Student: The target is a cyclic nucleotide-binding domain-containing protein from Pseudomonadota, possibly just one domain of it: MTPSITYLHLLRHTPFFTSLETDQLRWVIAHSREWEVRTGGTIASSRQPGDSDGYWVLLDGGWTLRVGDHAVSSRHADPGKWFDQDLLAAQPFALVATEHSYVMHIARAEMDDMVARGFAFGRHLDAGRSLYRAIAQDAAPAPATQ

The starting design is an 88-residue minibinder: HIPIVQPLPPFQFTVYALFSVLKKRASFQRSARAREIIEQIEELVHEPGWLRNPRVRRLFEQLLREVRGFPEEEQQLLRNLFREFLAQ

This is the structural model for those sequences.
């Protein structure tokens, strides 16, 4: 399958994917699902874990992650934001669009396969772990408090 | 009624996502007419059969004319998108 060169352009300008080569970007497009989410829409939640398992990547727009009493927002100016529910250690959560958003879902098995194939996500995954660890530990409200 | 959360076919997603990115560019912020044309296309892309709707093709042609003074990268993105639309 030959993905749109326009879609390749969108991924090249999404920070999560900027370390990938063109053939790897084509692989991502062929092994992911695309979603439109209007403001207030639930992208993923613990109430529907089977259908939402894997990685969500914000290509444009914004969302808020709620875990218990804590909320962490990403704005549309940070479109490469990603989320993996496994990092929450099974805590209840909801990921909700705060503006009209365009998101990609990569099922867990597909993401594991990409990592095994050597796709260079590691730096982005490492950078996000601190954020999710803080949220999961209920140690701080927003990322600005570190 | 348009669903609040929906999966999209890849090309439809590509059209919406690129337009969302372009509308945030300074050139598009300064041109109400270019934004108006994009919004008209977006409205029609919600309808089944939009790939065969001659109004959508005409609006793409209008958009390409409207952006002729914009940065070359933005013009090329829209030319590529239109070429891909015609190939659907």
């Amino acid at each position: 399958m030959t993905p749109s060169i326009t879609y390749l352009h969108l991924l090249r300008h999404t920070p999560f994917f900027t370390s990938l080569e063109t053939d790897q970007l084509r692989w991502v497009i062929a092994h992911s699902r695309e979603w439109e989410v209007r403001t207030g829409g639930t992208i993923a939640s613990s109430r529907q874990p089977g259908d939402s398992d894997g990685y969500w990547v914000l290509l444009d727009g914004g969302w808020t992650l709620r875990v218990g009493d804590h909320a962490v927002s990403s704005r549309h100016a940070d479109p490469g934001k990603w989320f993996d529910q496994d990092l929450l250690a099974a805590q209840p959560f909801a990921l909700v669009a705060t503006e009209h958003s365009y998101v990609m879902h990569i099922a867990r098995a597909e993401m594991d396969d990409m990592v095994a194939r050597g796709f260079a996500f590691g730096r982005h995954l490492d950078a996000g772990r601190s954020l999710y660890r803080a949220i999961a530990q209920d140690a701080a409200p927003a990322p600005a408090t570190q | 009624h348009i669903p609040i959360v929906q999966p999209l076919p890849p090309f439809q997603f590509t059209v919406y996502a690129l337009f969302s990115v372009l509308k945030k560019r300074a050139s598009f912020q300064r041109s109400a007419r270019a934004r108006e044309i994009i919004e008209q296309i977006e409205e029609l892309v919600h309808e089944p059969g939009w790939l065969r709707n001659p109004r959508v093709r005409r609006l793409f042609e209008q958009l390409l004319r409207e952006v002729r003074g914009f940065p070359e990268e933005e013009q090329q993105l829209l030319r590529n998108l239109f070429r891909e639309f015609l190939a659907q």

Where do they meet?

Tutor: The site spans the target's helix around T6 to L10, its strand from R33 to V37, and a patch around L59, D60 and Y102. The binder pairs a short strand with the target's, while its first and fifth helices cover the rest. All structures and binding outcomes here are predicted, not measured. Each design is compared with the baseline, the best so far.

Student: Binder L18 rests against target T6. Is binding worse or better with L to M at position 18?

Tutor: Much worse, by prediction. No reliable bound arrangement emerges. Methionine is also hydrophobic, but longer and more flexible, so leucine's branched shape probably matters.

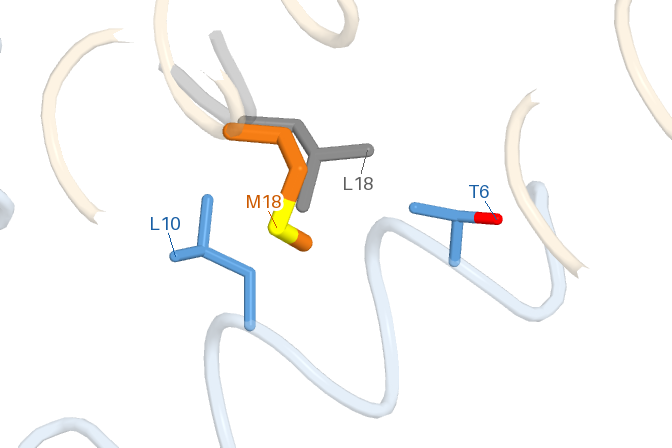
L to M at position 18 beside target T6 and L10, with the old side chain gray, the new one orange and target residues blue. In every panel, a dashed line is a polar contact in that particular model; only those that persist from model to model count as bonds in the text.

Student: Binder F13 nestles among target Y7, E34, W35, L59, Y102 and V103. Is binding preserved, improved or reduced following F to Y at position 13?

Tutor: Sharply reduced in the prediction, with no trustworthy placement. The added hydroxyl may find neither room nor a partner in this largely hydrophobic pocket.

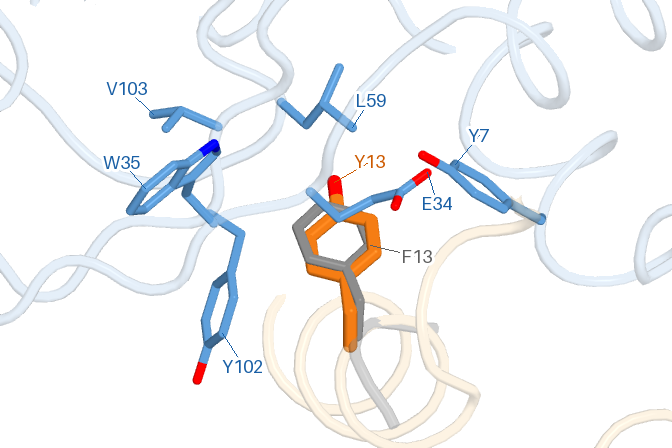
F to Y at position 13, overlaid on the baseline's pose, with target Y7, W35, L59 and Y102.

Student: Binder Y16 leans on target Y102. Is Y to W at position 16 bad news for binding?

Tutor: Yes, very bad news computationally. The binder's position becomes uncertain, perhaps because the double ring is too bulky beside Y102.

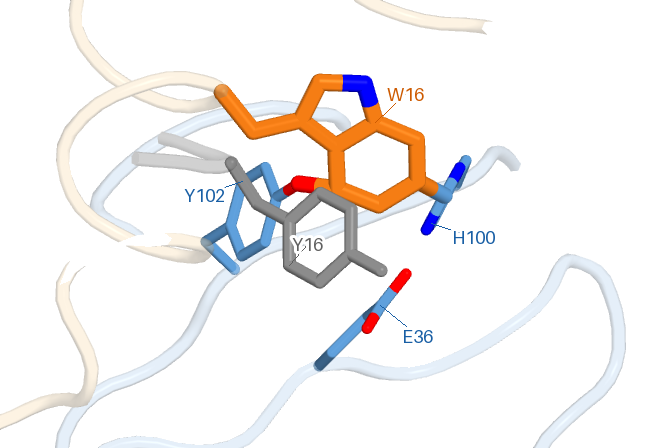
Y to W at position 16, with target E36, H100 and Y102.

Student: Binder L81 touches target T6. Does L to F at position 81 make a better binder than the baseline?

Tutor: No, a far poorer one is predicted. F81 still meets T6, and binder V21 and E84 reach target L10 and I5. But binder F13 loses target W35 and V103, and binder A17 loses target Y102. The larger ring may shift the first helix out of its seat.

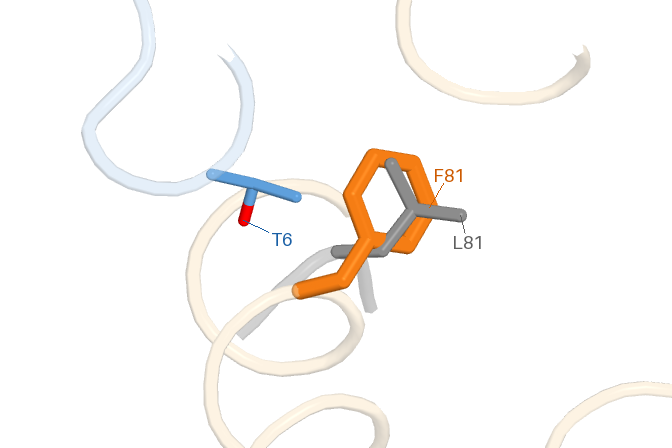
L to F at position 81, with target T6.

Student: Binder P3, in a loop, only grazes target R38. P to K at position 3: gain, loss or wash?

Tutor: A large predicted loss. Lysine also only grazes R38, so the contacts don't explain it. Lost backbone rigidity or repulsion between positive charges is possible.

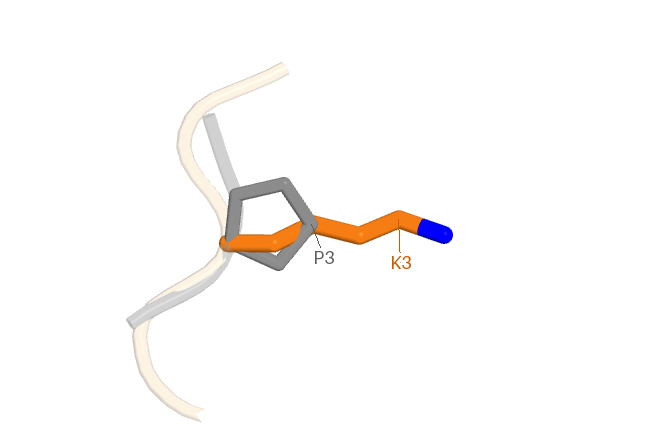
P to K at position 3, with no target residue close enough to draw.

Student: Binder L77 sits against target H9. Is L to I at position 77 likely to gain or lose affinity?

Tutor: It is expected to lose a great deal, and no convincing complex forms. Isoleucine branches nearer the backbone, which may suit this helix and its fit against H9 less well.

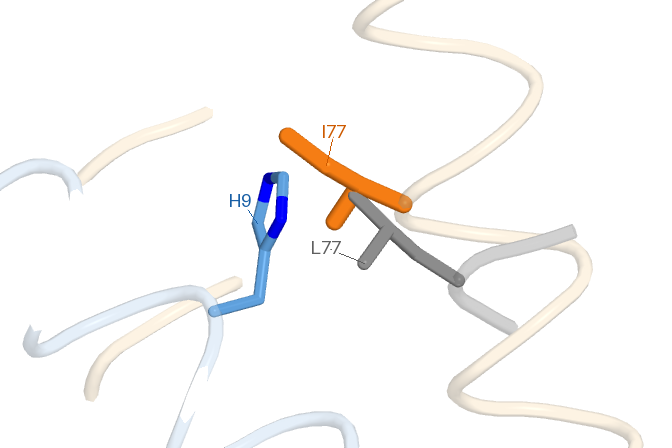
L to I at position 77, with target H9.

Student: Binder L81 covers target T6. Is binding worse or better with L to K at position 81?

Tutor: Far worse, as modelled, without a dependable pose. A charge is probably costly in this packed spot. Taken with phenylalanine, that suggests a need for a medium-sized hydrophobic side chain.

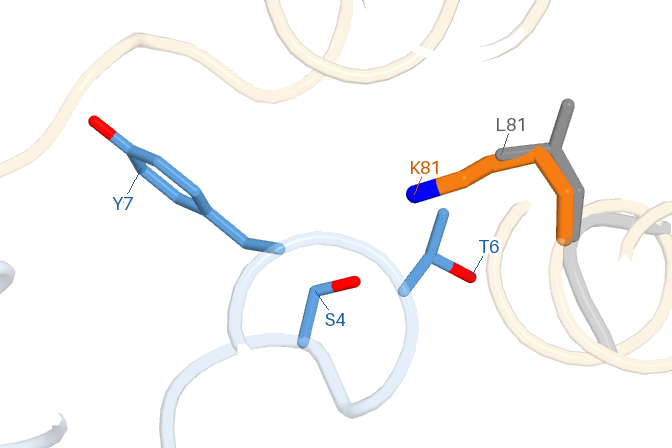
L to K at position 81, overlaid on the baseline's pose, with target S4, T6 and Y7.

Student: Binder A17 contacts target Y102. Is binding preserved, improved or reduced following A to F at position 17?

Tutor: Improved, in the prediction, so this becomes the baseline. The ring reaches target Y7, L10, L59 and D60, and binder L18 and V21 now meet L10 too. It seems to fill a mostly hydrophobic hollow that alanine leaves open, outweighing a lost hydrogen bond from binder Q6 to target E36 and F13's lost contact with target V103.

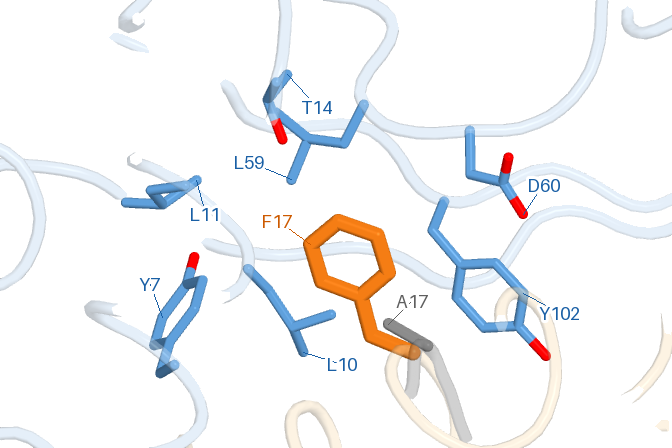
A to F at position 17, with target Y7, L10, L59, D60 and Y102.

Student: Binder E84 hydrogen-bonds to target S4 and T6, and to the backbone of I5 and T6. Is E to T at position 84 bad news?

Tutor: Yes, the predicted drop is large. Threonine hardly reaches S4, and a new hydrogen bond from binder E73 to target H9 doesn't compensate. Glutamate probably caps the start of the target's helix, where exposed backbone NH groups welcome a negative charge.

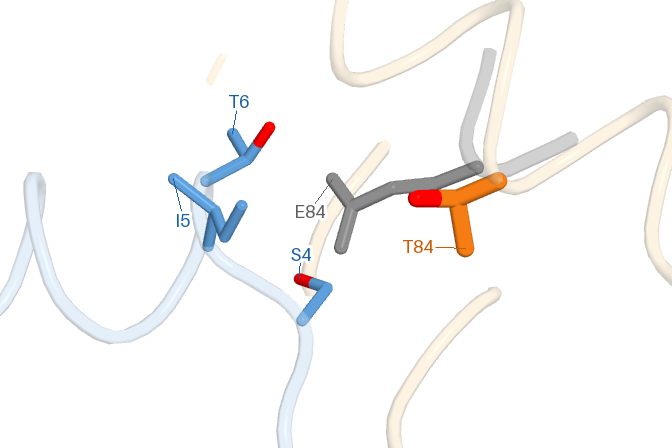
E to T at position 84, with target S4, I5 and T6.

Student: Binder L18 now touches target T6 and L10. Does L to Y at position 18 make a better binder?

Tutor: No, a much poorer one by prediction, with no credible docking. The ring likely overcrowds the space leucine occupies.

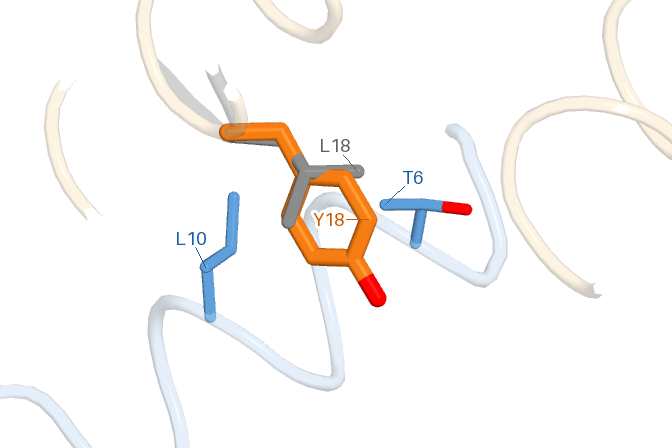
L to Y at position 18, with target T6 and L10.

Student: Binder E84 bonds to the target's S4 to T6 stretch. E to L at position 84: gain, loss or wash?

Tutor: A heavy computed loss. Leucine rests on S4, but its side chain cannot hydrogen-bond. Binder L8 also loses its backbone bond to target E34, and binder L18 leaves T6. With threonine, this suggests that both reach and polarity count.

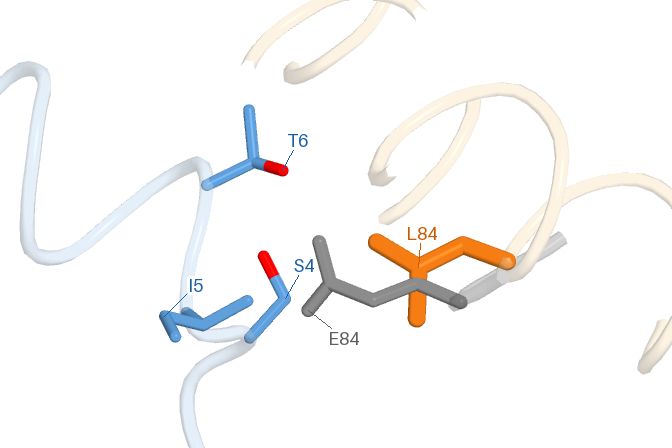
E to L at position 84, with target S4, I5 and T6.

Student: Binder L18 lies against target T6 and L10. Is L to K at position 18 likely to gain or lose affinity?

Tutor: A steep loss is predicted, and the placement is unreliable. Lysine presumably brings an unpaired charge into a hydrophobic contact.

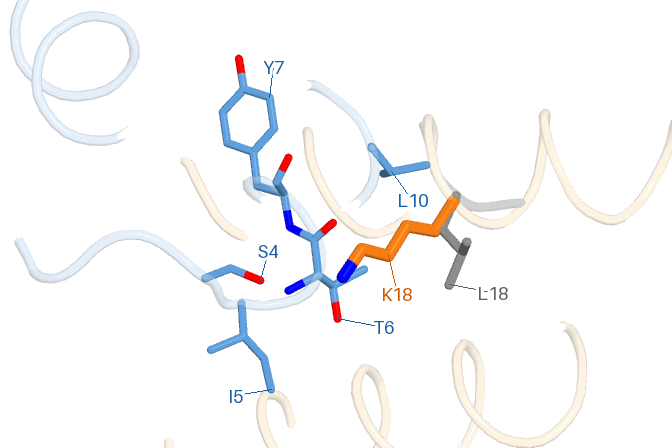
L to K at position 18, overlaid on the baseline's pose, with target T6, Y7 and L10.

Student: Binder F17 sits among target Y7, L10, L59 and D60. Is binding worse or better with F to S at position 17?

Tutor: Much worse in the model, which finds no settled complex. Serine would vacate the hollow. Since alanine does allow a pose, serine's polarity or weaker helix preference probably adds to the cost.

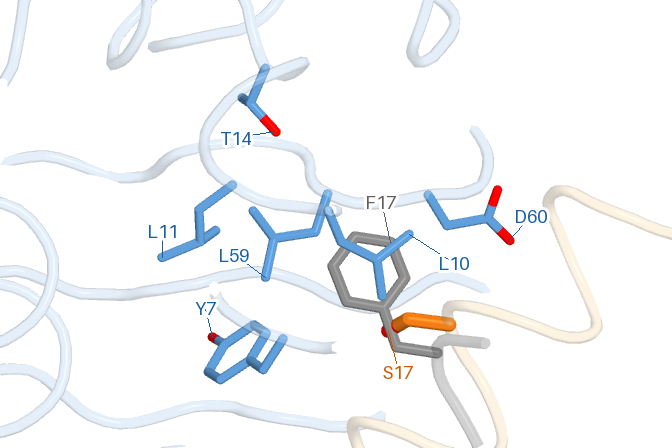
F to S at position 17, with target Y7, L10, L59 and D60.

Student: Binder T14 touches target T6 and Y7. Is binding preserved, improved or reduced following T to A at position 14?

Tutor: Roughly preserved, by prediction, and the baseline keeps threonine. Alanine holds Y7 but releases T6, while binder H46 gains a hydrogen bond to target E36. Threonine's hydroxyl appears dispensable.

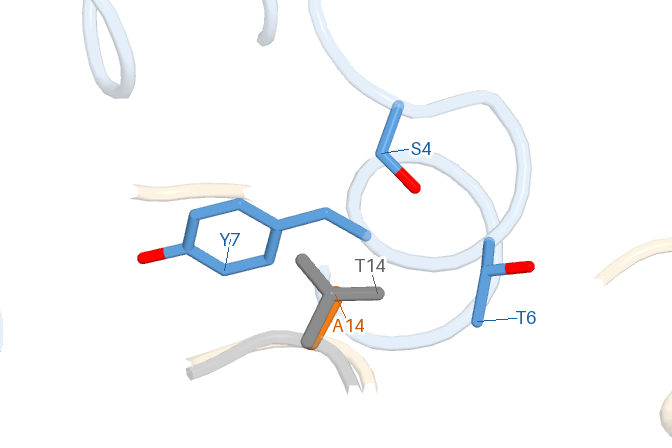
T to A at position 14, with target S4, T6 and Y7.

Student: Binder L18 packs against target T6 and L10. Is L to D at position 18 bad news?

Tutor: Yes, the computed loss is severe, with no clear bound pose. Aspartate is short, charged and poor in helices, all plausible liabilities beside L10.

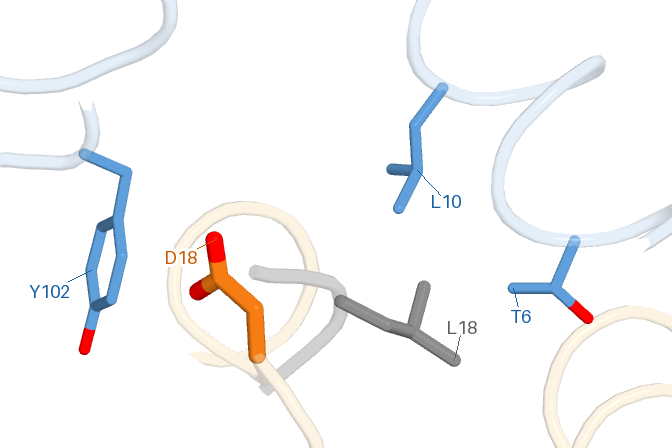
L to D at position 18, overlaid on the baseline's pose, with target T6, L10 and Y102.

Student: Binder Y16 rests on target Y102. Does Y to F at position 16 make a better binder than the baseline?

Tutor: Yes, it is predicted to be better, and it becomes the baseline, keeping F17. The ring stays on Y102, binder H46 bonds to target E36, and binder E84 packs less against target I5. That H46 bond also appears with alanine at 14, without benefit, so the contacts don't settle the cause. A plain ring may simply fit better than tyrosine or tryptophan.

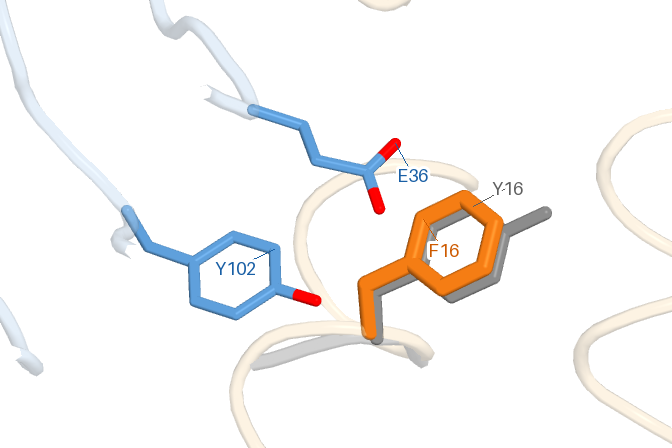
Y to F at position 16, with target E36 and Y102.

Student: Binder N80 just brushes target T6. N to D at position 80: gain, loss or wash?

Tutor: A predicted wash, so asparagine stays. Aspartate lies against target I5. This position is probably peripheral enough to tolerate the charge.

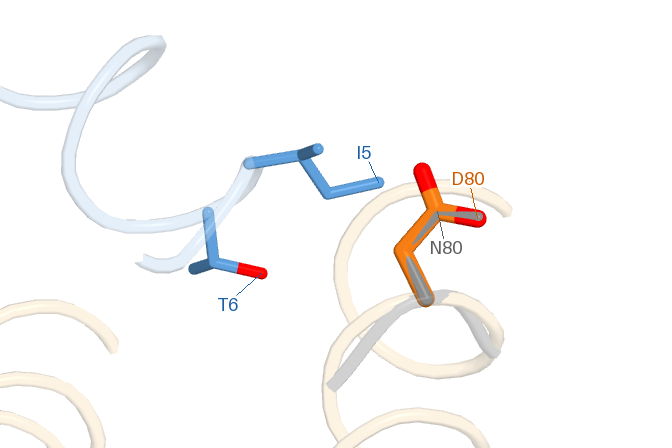
N to D at position 80, with target I5 and T6.

Student: Binder P7, in the strand, contacts target R33 and W35. Is P to E at position 7 likely to gain or lose affinity?

Tutor: It is expected to gain, and the swap joins the baseline. Glutamate keeps those contacts and forms a salt bridge with R33. Binder I4 and Q6 regain backbone hydrogen bonds to target R38 and E36, and binder V5 meets target G41. Both the charge pairing and a more regular strand without proline may contribute.

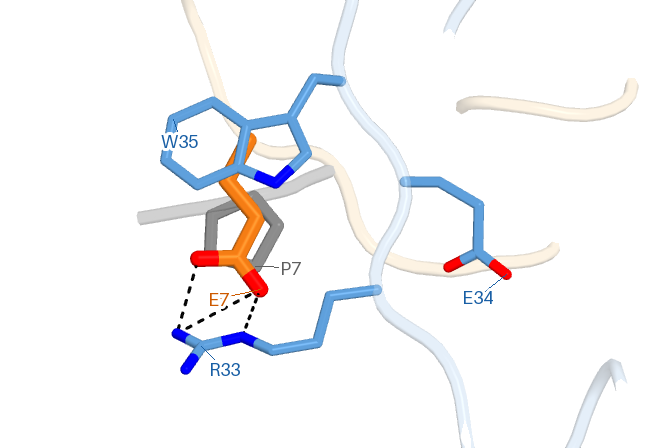
P to E at position 7, with target R33, E34 and W35.

Student: Binder L18 still contacts target T6 and L10. Is binding worse or better with L to V at position 18?

Tutor: Worse, by prediction, so leucine stays. Valine scarcely reaches either residue. Binder L77 shifts from target H9 toward them, and binder V21 loses L10. Valine seems to have suitable chemistry but too little length.

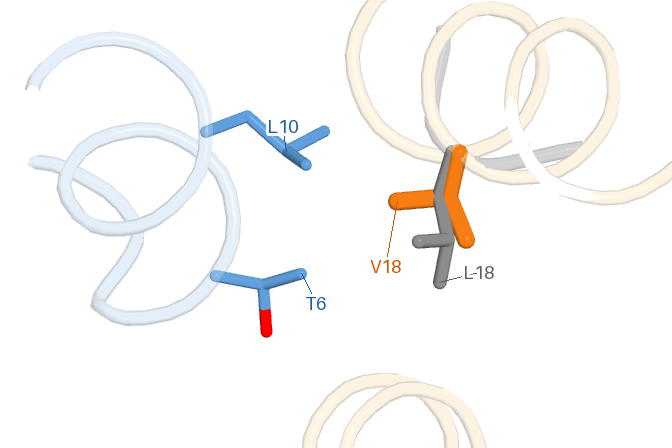
L to V at position 18, with target T6 and L10.

Student: Which design is best overall?

Tutor: The one combining A to F at position 17, Y to F at position 16 and P to E at position 7. Its predicted binding is far better than the start's, with a confidently modelled interface: HIPIVQELPPFQFTVFFLFSVLKKRASFQRSARAREIIEQIEELVHEPGWLRNPRVRRLFEQLLREVRGFPEEEQQLLRNLFREFLAQ

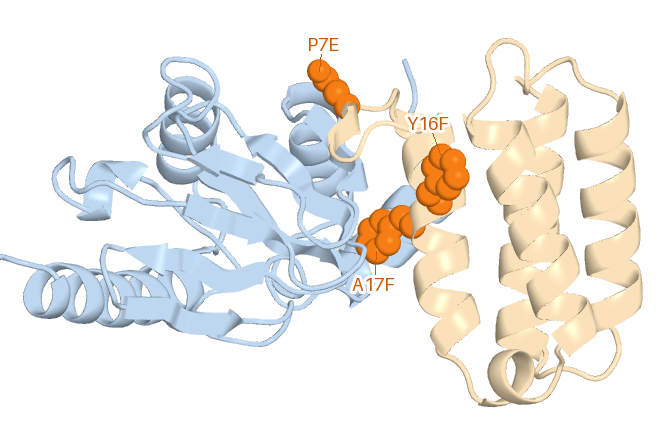
The final complex, with the target pale blue, the binder pale orange and side chains that differ from the start as orange spheres.

Student: What does this target want from a binder?

Tutor: The predictions favor a closely fitted hydrophobic core: phenylalanine at binder position 13 near target Y7, W35 and L59, at 16 against Y102, and at 17 against Y7, L10 and L59. They favor leucine at 18, 77 and 81, along the target helix bearing T6, H9 and L10.

Around that core, they favor glutamate at 84 for the start of that helix, glutamate at 7 for target R33, and backbone pairing with the target's strand. Binder S20 and K24 also bond to target D60, though no swap tests them. Proline is preferred to lysine at 3, while 14 and 80 tolerate the modest swaps tried.

They argue against hydroxyls at 13, 16 and 17, charges at 18 and 81, extra bulk at 16, 18 and 81, and losing the carboxylate at 84. Even similar hydrophobic side chains are predicted to be poor substitutes for those leucines.